The target was a catechol 2,3-dioxygenase-like enzyme of the lactoylglutathione lyase family, from Amnibacterium. Its site combined strands bearing exposed hydrophobic side chains with neighboring loops that offered prolines, aspartates and accessible backbone groups.

Target sequence: MAVLSVAQPVEDQDRAIEFYRDVLGFEVVRDAALSGGARWVEVAPPGSPVSVALVDRNGPVPLGVRVGVPHIDLLHETLQRDEIDVDDAVIRTPSAPAMFTVRDPDGNTVVLVEVPGD

The starting design was a helical minibinder of 84 residues: SSYEKEVIKIIRQFFSDPDEAEEFEDFFKEALERVKKRTGKSDLSKKEIAEALAEAIKELKKENGPADEKKVRLLNLLYLIFAN

Here is the predicted structure of the unmutated complex.
Amino acid sequence: MAVLSVAQPVEDQDRAIEFYRDVLGFEVVRDAALSGGARWVEVAPPGSPVSVALVDRNGPVPLGVRVGVPHIDLLHETLQRDEIDVDDAVIRTPSAPAMFTVRDPDGNTVVLVEVPGD
Amino acid sequence: SSYEKEVIKIIRQFFSDPDEAEEFEDFFKEALERVKKRTGKSDLSKKEIAEALAEAIKELKKENGPADEKKVRLLNLLYLIFAN
Repeated sequence: MAVLSVAQPVEDQDRAIEFYRDVLGFEVVRDAALSGGARWVEVAPPGSPVSVALVDRNGPVPLGVRVGVPHIDLLHETLQRDEIDVDDAVIRTPSAPAMFTVRDPDGNTVVLVEVPGD
Repeated sequence: SSYEKEVIKIIRQFFSDPDEAEEFEDFFKEALERVKKRTGKSDLSKKEIAEALAEAIKELKKENGPADEKKVRLLNLLYLIFAN
């Protein structure tokens, strides 16, 4: 299990890039247009395997922590059994990894994405 | 389109309550109709499905309520799948 990224809400992605790059010394590791007009921005300290996604609060990209998990169905089943606030089902498509979301006790959303196991 | 049918299948799996699923399907289809009208197409590409999802998310985020939060979460995940 590993943290992949943290999506932070921003009002202005260019202004946020200036802060992370110029004040904190991060690198822009991704700045791409997505279908539907959203802009995917990620910044990270040099050499960091974990990035910060700078996302429009009102845009389509989900906020919060993204975590890669090796056995997503087992985790989902366990969390449902323990009455944790999770999506009703794991989303599966032919073209993307399986995923679902969970809420922490403060209502923050974590996005769980299936990755290969060890 | 085949992508439209794929999303509808996911909606039906995601909502255990069939009334919630139907409400969400209608909402999604309305978003698709806006894109179909704008593009003149009846069979939307993956990119055009992502456009519809992004517009639906923007519309729902202007509203409040716990039911809307669940809908936004599903749309966000679908957007991640279709926008890449």

All structures and binding effects described here were computed, and none of the binders was made or tested.

Binder helix 4 lay across the strands, with Leu77, Leu80 and Ile81 covering a patch that included target Trp40, Pro62 and Met99. Helix 1 followed the target loop from Asp87 to Pro94, while helix 3 reached target Ser35 and Pro60. Each candidate was made from, and compared with, the best design so far, called the baseline.

The first candidate combined F14K, K47L, R73L and A83Y, and was predicted to bind more weakly. In the baseline, binder Phe14 rested against target Asp87 and Ile91, while Lys47, Arg73 and Ala83 met target Ser35, Arg103 and Leu34, respectively. The candidate could not be placed reliably on the target. Lost aromatic packing or crowding near Leu34 may have outweighed any relief of repulsion between the arginines.

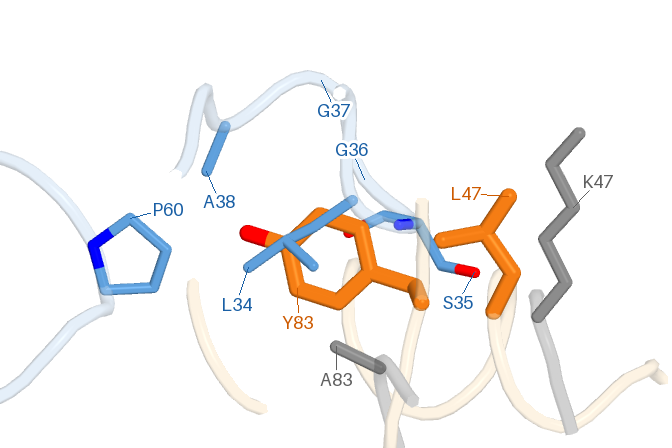
A83Y and K47L are overlaid on the baseline pose near target Leu34 and Ser35, with old side chains gray, new ones orange and target residues blue. The close-ups each come from a single predicted structure, whose polar contacts are dashed; the discussion ignores those that don't recur across predictions.

With A50E, L74I and N76L, predicted affinity decreased. Binder Ala50 and Leu74 had only grazed the target, but Asn76 had hydrogen-bonded to the backbone of target Pro60 and leaned on Pro62. A leucine side chain cannot make that bond, although the new binding arrangement was uncertain and no single edit could be blamed.

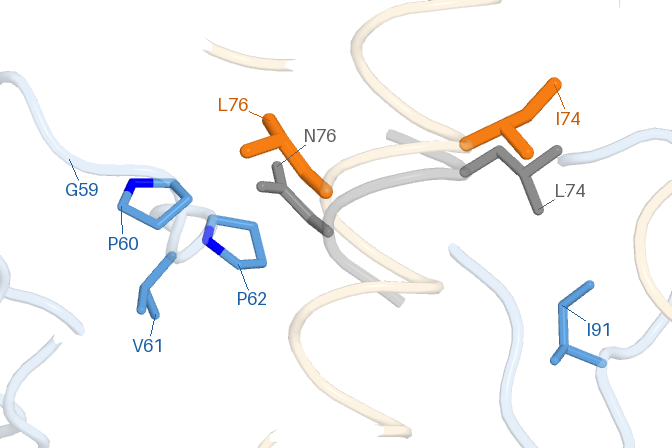
N76L and L74I are shown with target Pro60, Pro62 and Ile91.

F14D alone was predicted to be damaging. It replaced the binder ring lying against target Asp87 and Ile91 with a short, negatively charged side chain. No dependable pose emerged, but aspartate plausibly left Ile91 less covered and was repelled by target Asp87 and Asp88.

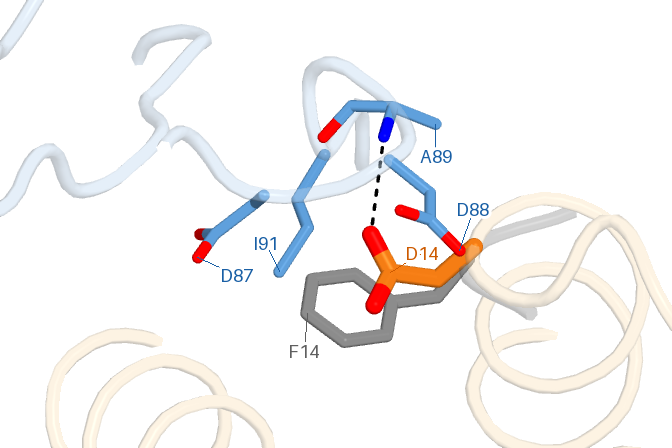
F14D is shown beside target Asp87, Asp88 and Ile91.

The combination of R73K, L77D, A83E and N84T was computed to be unfavorable. Binder Leu77 had nestled among target Ile91, Met99 and Thr101, Ala83 had touched target Leu34, and Asn84 had hydrogen-bonded to target Arg30. The new contacts could not be established. Stripping water from carboxylates against nonpolar surfaces is costly, which made the acidic edits reasonable suspects, while R73K kept the positive charge that had faced target Arg103.

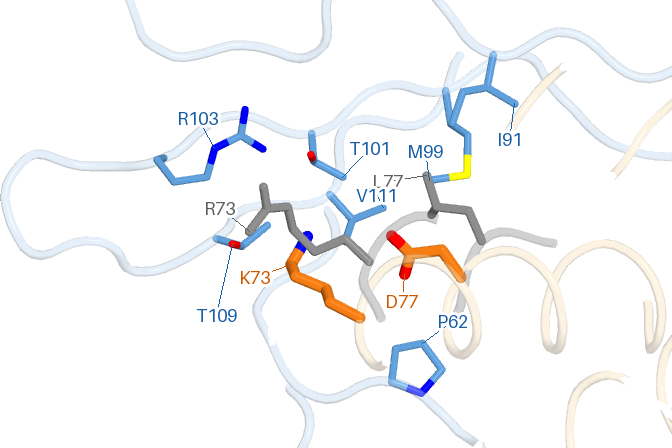
L77D and R73K appear with target Ile91, Met99, Thr101 and Arg103.

A candidate carrying R73W, N76I and A83Y was predicted to bind more weakly. It removed the like charge near target Arg103, but also gave up the amide that bonded to the backbone of target Pro60 and added bulk where alanine had met target Leu34. Its position on the target was unresolved, so poor fit of the larger rings remained a conjecture.

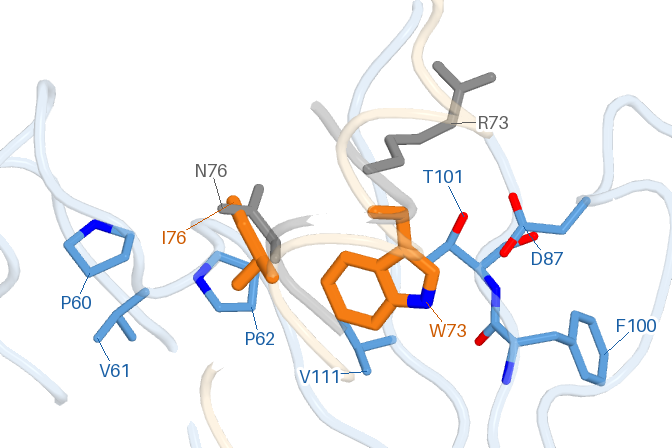
R73W and N76I are superimposed on the baseline pose near target Pro60, Pro62, Thr101 and Val111.

Predicted affinity also decreased with A54P, K61V, K70D and L74M. Binder Ala54 had touched target Pro60, Lys61 had bonded to the backbone of target Arg57 and Gly59, and Lys70 had formed a salt bridge with target Asp88. The modelled complex was too uncertain to interpret, but chemistry suggested several liabilities: proline can disrupt a helix, valine has no side-chain hydrogen-bond donor, and aspartate would repel Asp88.

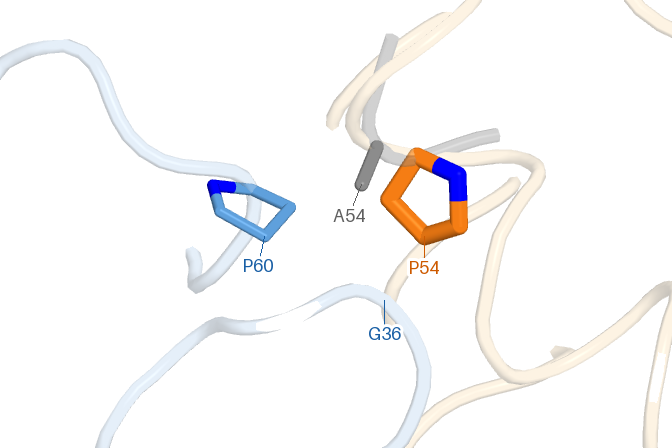
A54P is laid onto the baseline pose beside target Gly36 and Pro60.

Together, F14N, F15L and A50K were predicted to be damaging. Binder Phe15 and Ala50 had only brushed target Asp88 and Ser35, respectively, whereas Phe14 had covered part of target Ile91. Losing that cover was one possible cause, though no trustworthy pose was available to check it. The starting design remained the baseline.

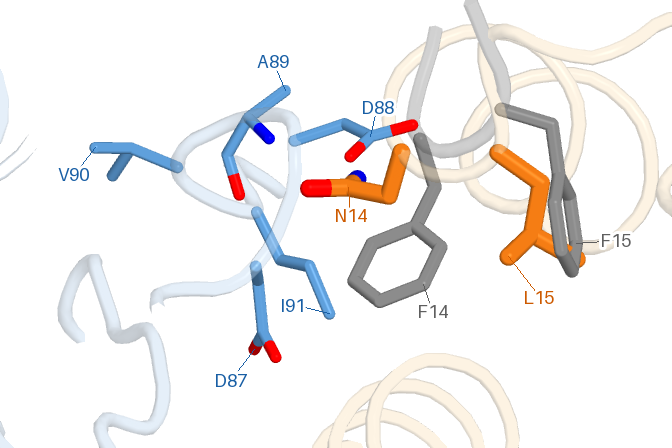
F14N and F15L are overlaid on the baseline pose along target Asp87 to Ile91.

The I57Y candidate was predicted to bind much more tightly. In helix 3, binder Ile57 had simply rested on target Pro60. Tyr57 lay against both Gly59 and Pro60 and hydrogen-bonded to the Gly59 backbone. Tyrosine probably suited this loop because its ring can cover a proline while its hydroxyl reaches backbone left accessible by glycine.

Elsewhere, binder Glu6 gained hydrogen bonds to target Thr93 and Ser95. Some contacts disappeared, including those of binder Lys61 with target Gly59 and binder Leu77 with target Ile91, suggesting that the whole interface had resettled. I57Y was carried forward into the baseline.

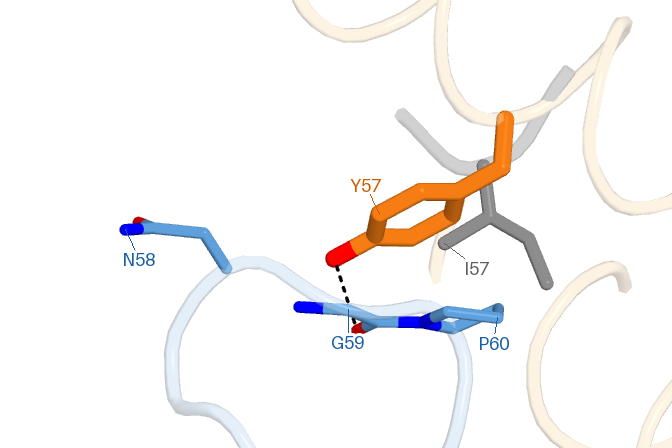
I57Y is shown with target Asn58, Gly59 and Pro60.

N76Q was predicted to be tolerated, leaving affinity about the same. Binder Gln76 stayed against target Pro62 but lost the bond that asparagine had made to the Pro60 backbone. That bond therefore seemed dispensable, at least with Tyr57 present in the binder. The edit was not adopted at this step.

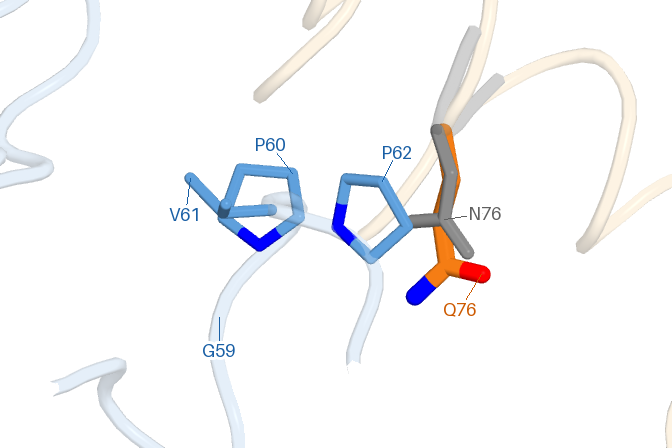
N76Q appears beside target Pro60, Val61 and Pro62.

Predicted affinity decreased sharply with Y57W, K70Y and F82Y. Binder Trp57 spread over target Asn58, Gly59 and Pro60 but lacked tyrosine's bond to the backbone. Binder Tyr70 replaced the salt bridge to target Asp88 with a hydrogen bond, and Tyr82 settled against target Thr93. Binder Glu6 lost its hold on Thr93 and on the backbone of target Ser95. Added aromatic packing apparently could not replace these polar interactions, though the effects of the edits were not separable.

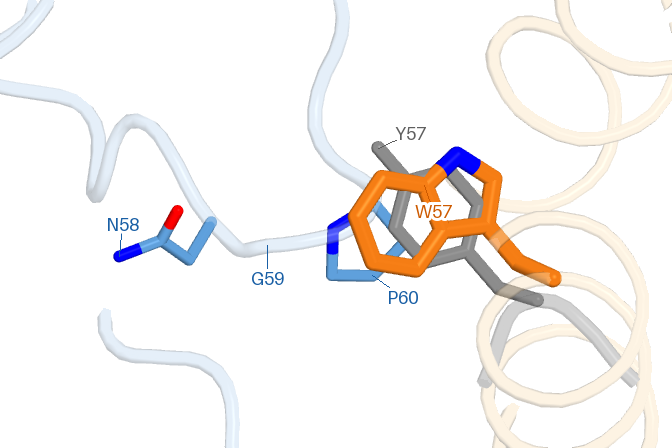
Y57W is shown against target Asn58, Gly59 and Pro60.

On its own, F14Y was computed to be unfavorable. Binder Tyr14 preserved the packing against target Asp87 and Ile91 and added a hydrogen bond to Asp87. However, binder Glu6 lost its bonds to target Thr93 and Ser95. A new bond at one end of helix 1 may thus have been paid for farther along it, and the baseline kept phenylalanine.

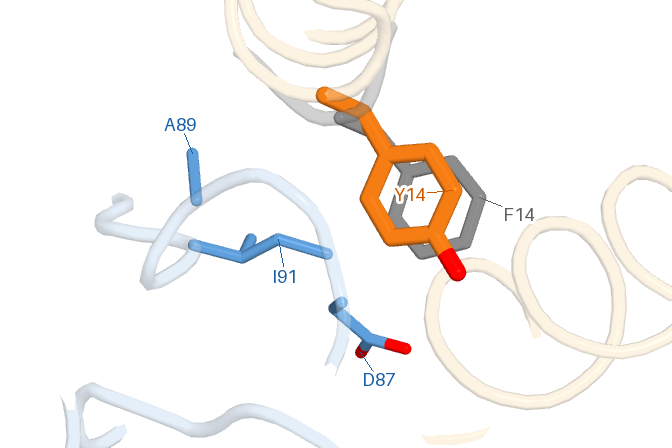
F14Y is drawn with target Asp87, Ala89 and Ile91.

K9D left predicted affinity essentially unchanged. Binder Lys9 had no lasting contact with the target, and Asp9 only skimmed target Arg92, with minor packing changes elsewhere. Opposite charges that meet so loosely in water probably contribute little. The edit was not kept.

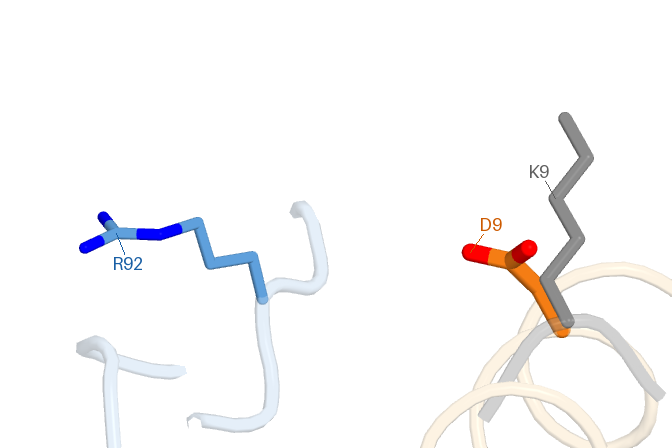
K9D is shown near target Arg92.

A candidate with L60I, K61R, D68A and N76Q was predicted to bind more tightly. Binder Lys61 had no stable target partner in the baseline, whereas Arg61 lay along target Asn58 and hydrogen-bonded to its side chain and backbone. Binder Gln76 traded the backbone bond to target Pro60 for packing against it, and Tyr57 now also reached target Asn58. Binder positions 60 and 68 made no steady target contact before or after.

Since N76Q alone had been neutral, arginine, with its long reach and multiple donors, offered the most visible explanation, but it was not tested separately. All four edits entered the baseline.

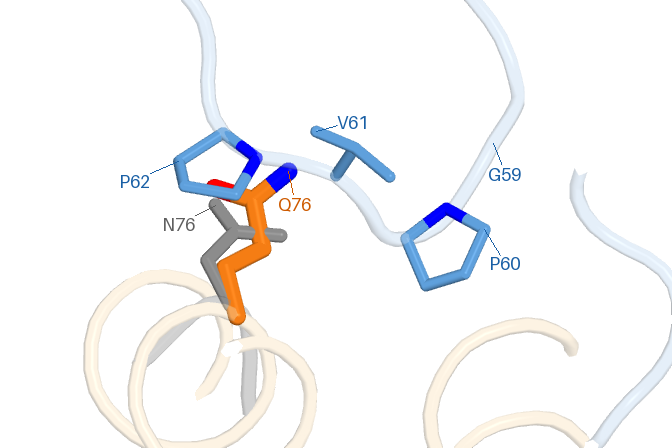
N76Q is drawn alongside the target loop from Gly59 to Pro62.

F14H, K47I, K70F and L80I were together predicted to be severely damaging. Binder Phe70 made no lasting target contact, so the salt bridge to target Asp88 was gone. Binder His14 kept touching target Ile91 but shifted from Asp87 to Ala89, bonding to its backbone, and binder Glu6 lost bonds to target Thr93 and the Ser95 backbone. Binder Ile47 and Ile80 retained their predecessors' partners, which pointed tentatively to the loop around target Asp88 and Thr93 as the source of trouble.

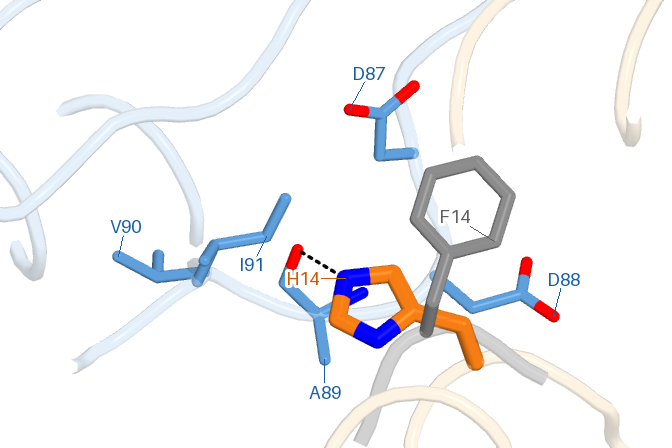
F14H is shown with target Asp87, Ala89 and Ile91.

With K9D, F14Y and K47E, predicted affinity decreased. Binder Asp9 found no steady partner, Tyr14 again added a hydrogen bond to target Asp87, and Glu47 touched target Ser35 as lysine had. These contacts did not explain the decline, and the baseline stood.

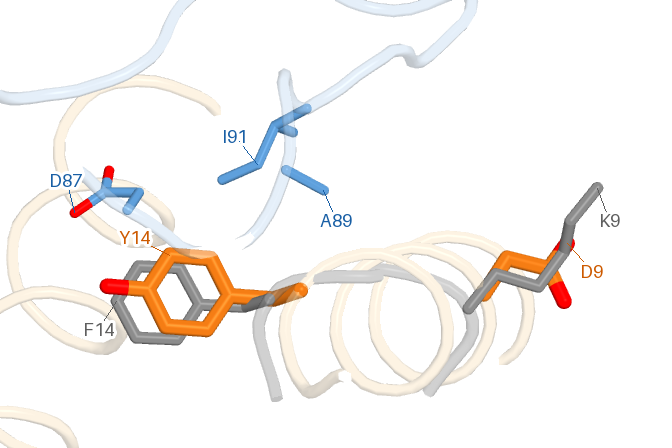
F14Y and K9D appear with target Asp87, Ala89 and Ile91.

The set F14Y, F15Y and L53A was computed to be favorable. Binder Tyr14 rested on target Asp87 and Ile91, this time without the hydrogen bond. Binder Tyr15, like phenylalanine before it, only grazed target Asp88, and position 53 had no steady target contact with either side chain. Elsewhere, binder Lys47 gained a backbone hydrogen bond to target Ser35 and Leu77 gained packing against target Met99, while helix 3 shed some other contacts.

Because F14Y alone had been unfavorable on an earlier baseline, the gain may have reflected repacking within the binder, but the contacts did not settle the cause. All three edits were kept.

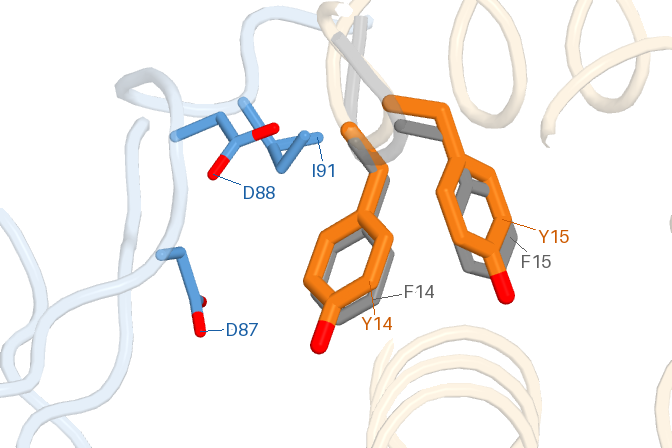
F14Y and F15Y are shown beside target Asp87, Asp88 and Ile91.

This candidate was the best overall and was predicted to bind much more tightly than the starting design, with a confidently modelled interface. It carried F14Y, F15Y, L53A, I57Y, L60I, K61R, D68A and N76Q.

Final sequence: SSYEKEVIKIIRQYYSDPDEAEEFEDFFKEALERVKKRTGKSDLSKKEIAEAAAEAYKEIRKENGPAAEKKVRLLQLLYLIFAN

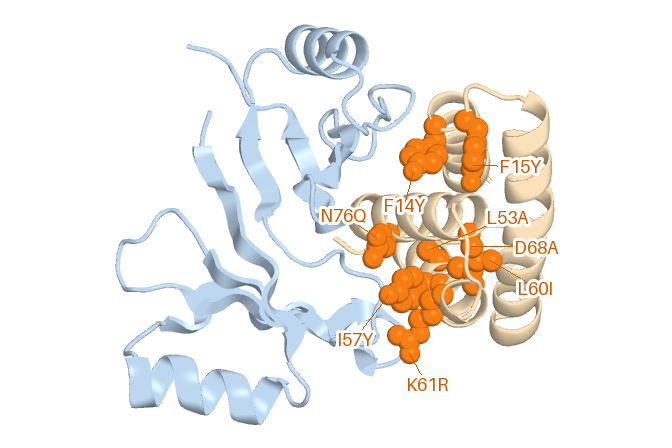
The whole final complex is shown with the target pale blue, the binder pale orange and the side chains that differ from the start as orange spheres.

Taken together, the predictions favored a hydrophobic face on binder helix 4, with Leu77, Tyr79, Leu80 and Ile81 covering the surface around target Trp40, Pro60, Pro62, Met99 and Val111. The clearest single gain came from tyrosine at binder position 57, which supplied both a ring for target Pro60 and a hydrogen bond to the Gly59 backbone. Nearby, binder Arg61 engaged target Asn58 as part of a favorable combination, and position 76 accepted either asparagine or glutamine.

Along the other target loop, the favored designs kept binder Lys70 paired with target Asp88, binder Glu6 bonded to target Thr93 and Ser95, and a ring at binder position 14 against target Ile91. Phenylalanine served there, while tyrosine was favorable only alongside F15Y and L53A. The predictions argued against aspartate at position 14 and, with the weaker evidence of combined edits, against acids on the hydrophobic face, proline in helix 3, tryptophan at position 57 and aromatic replacements for Lys70.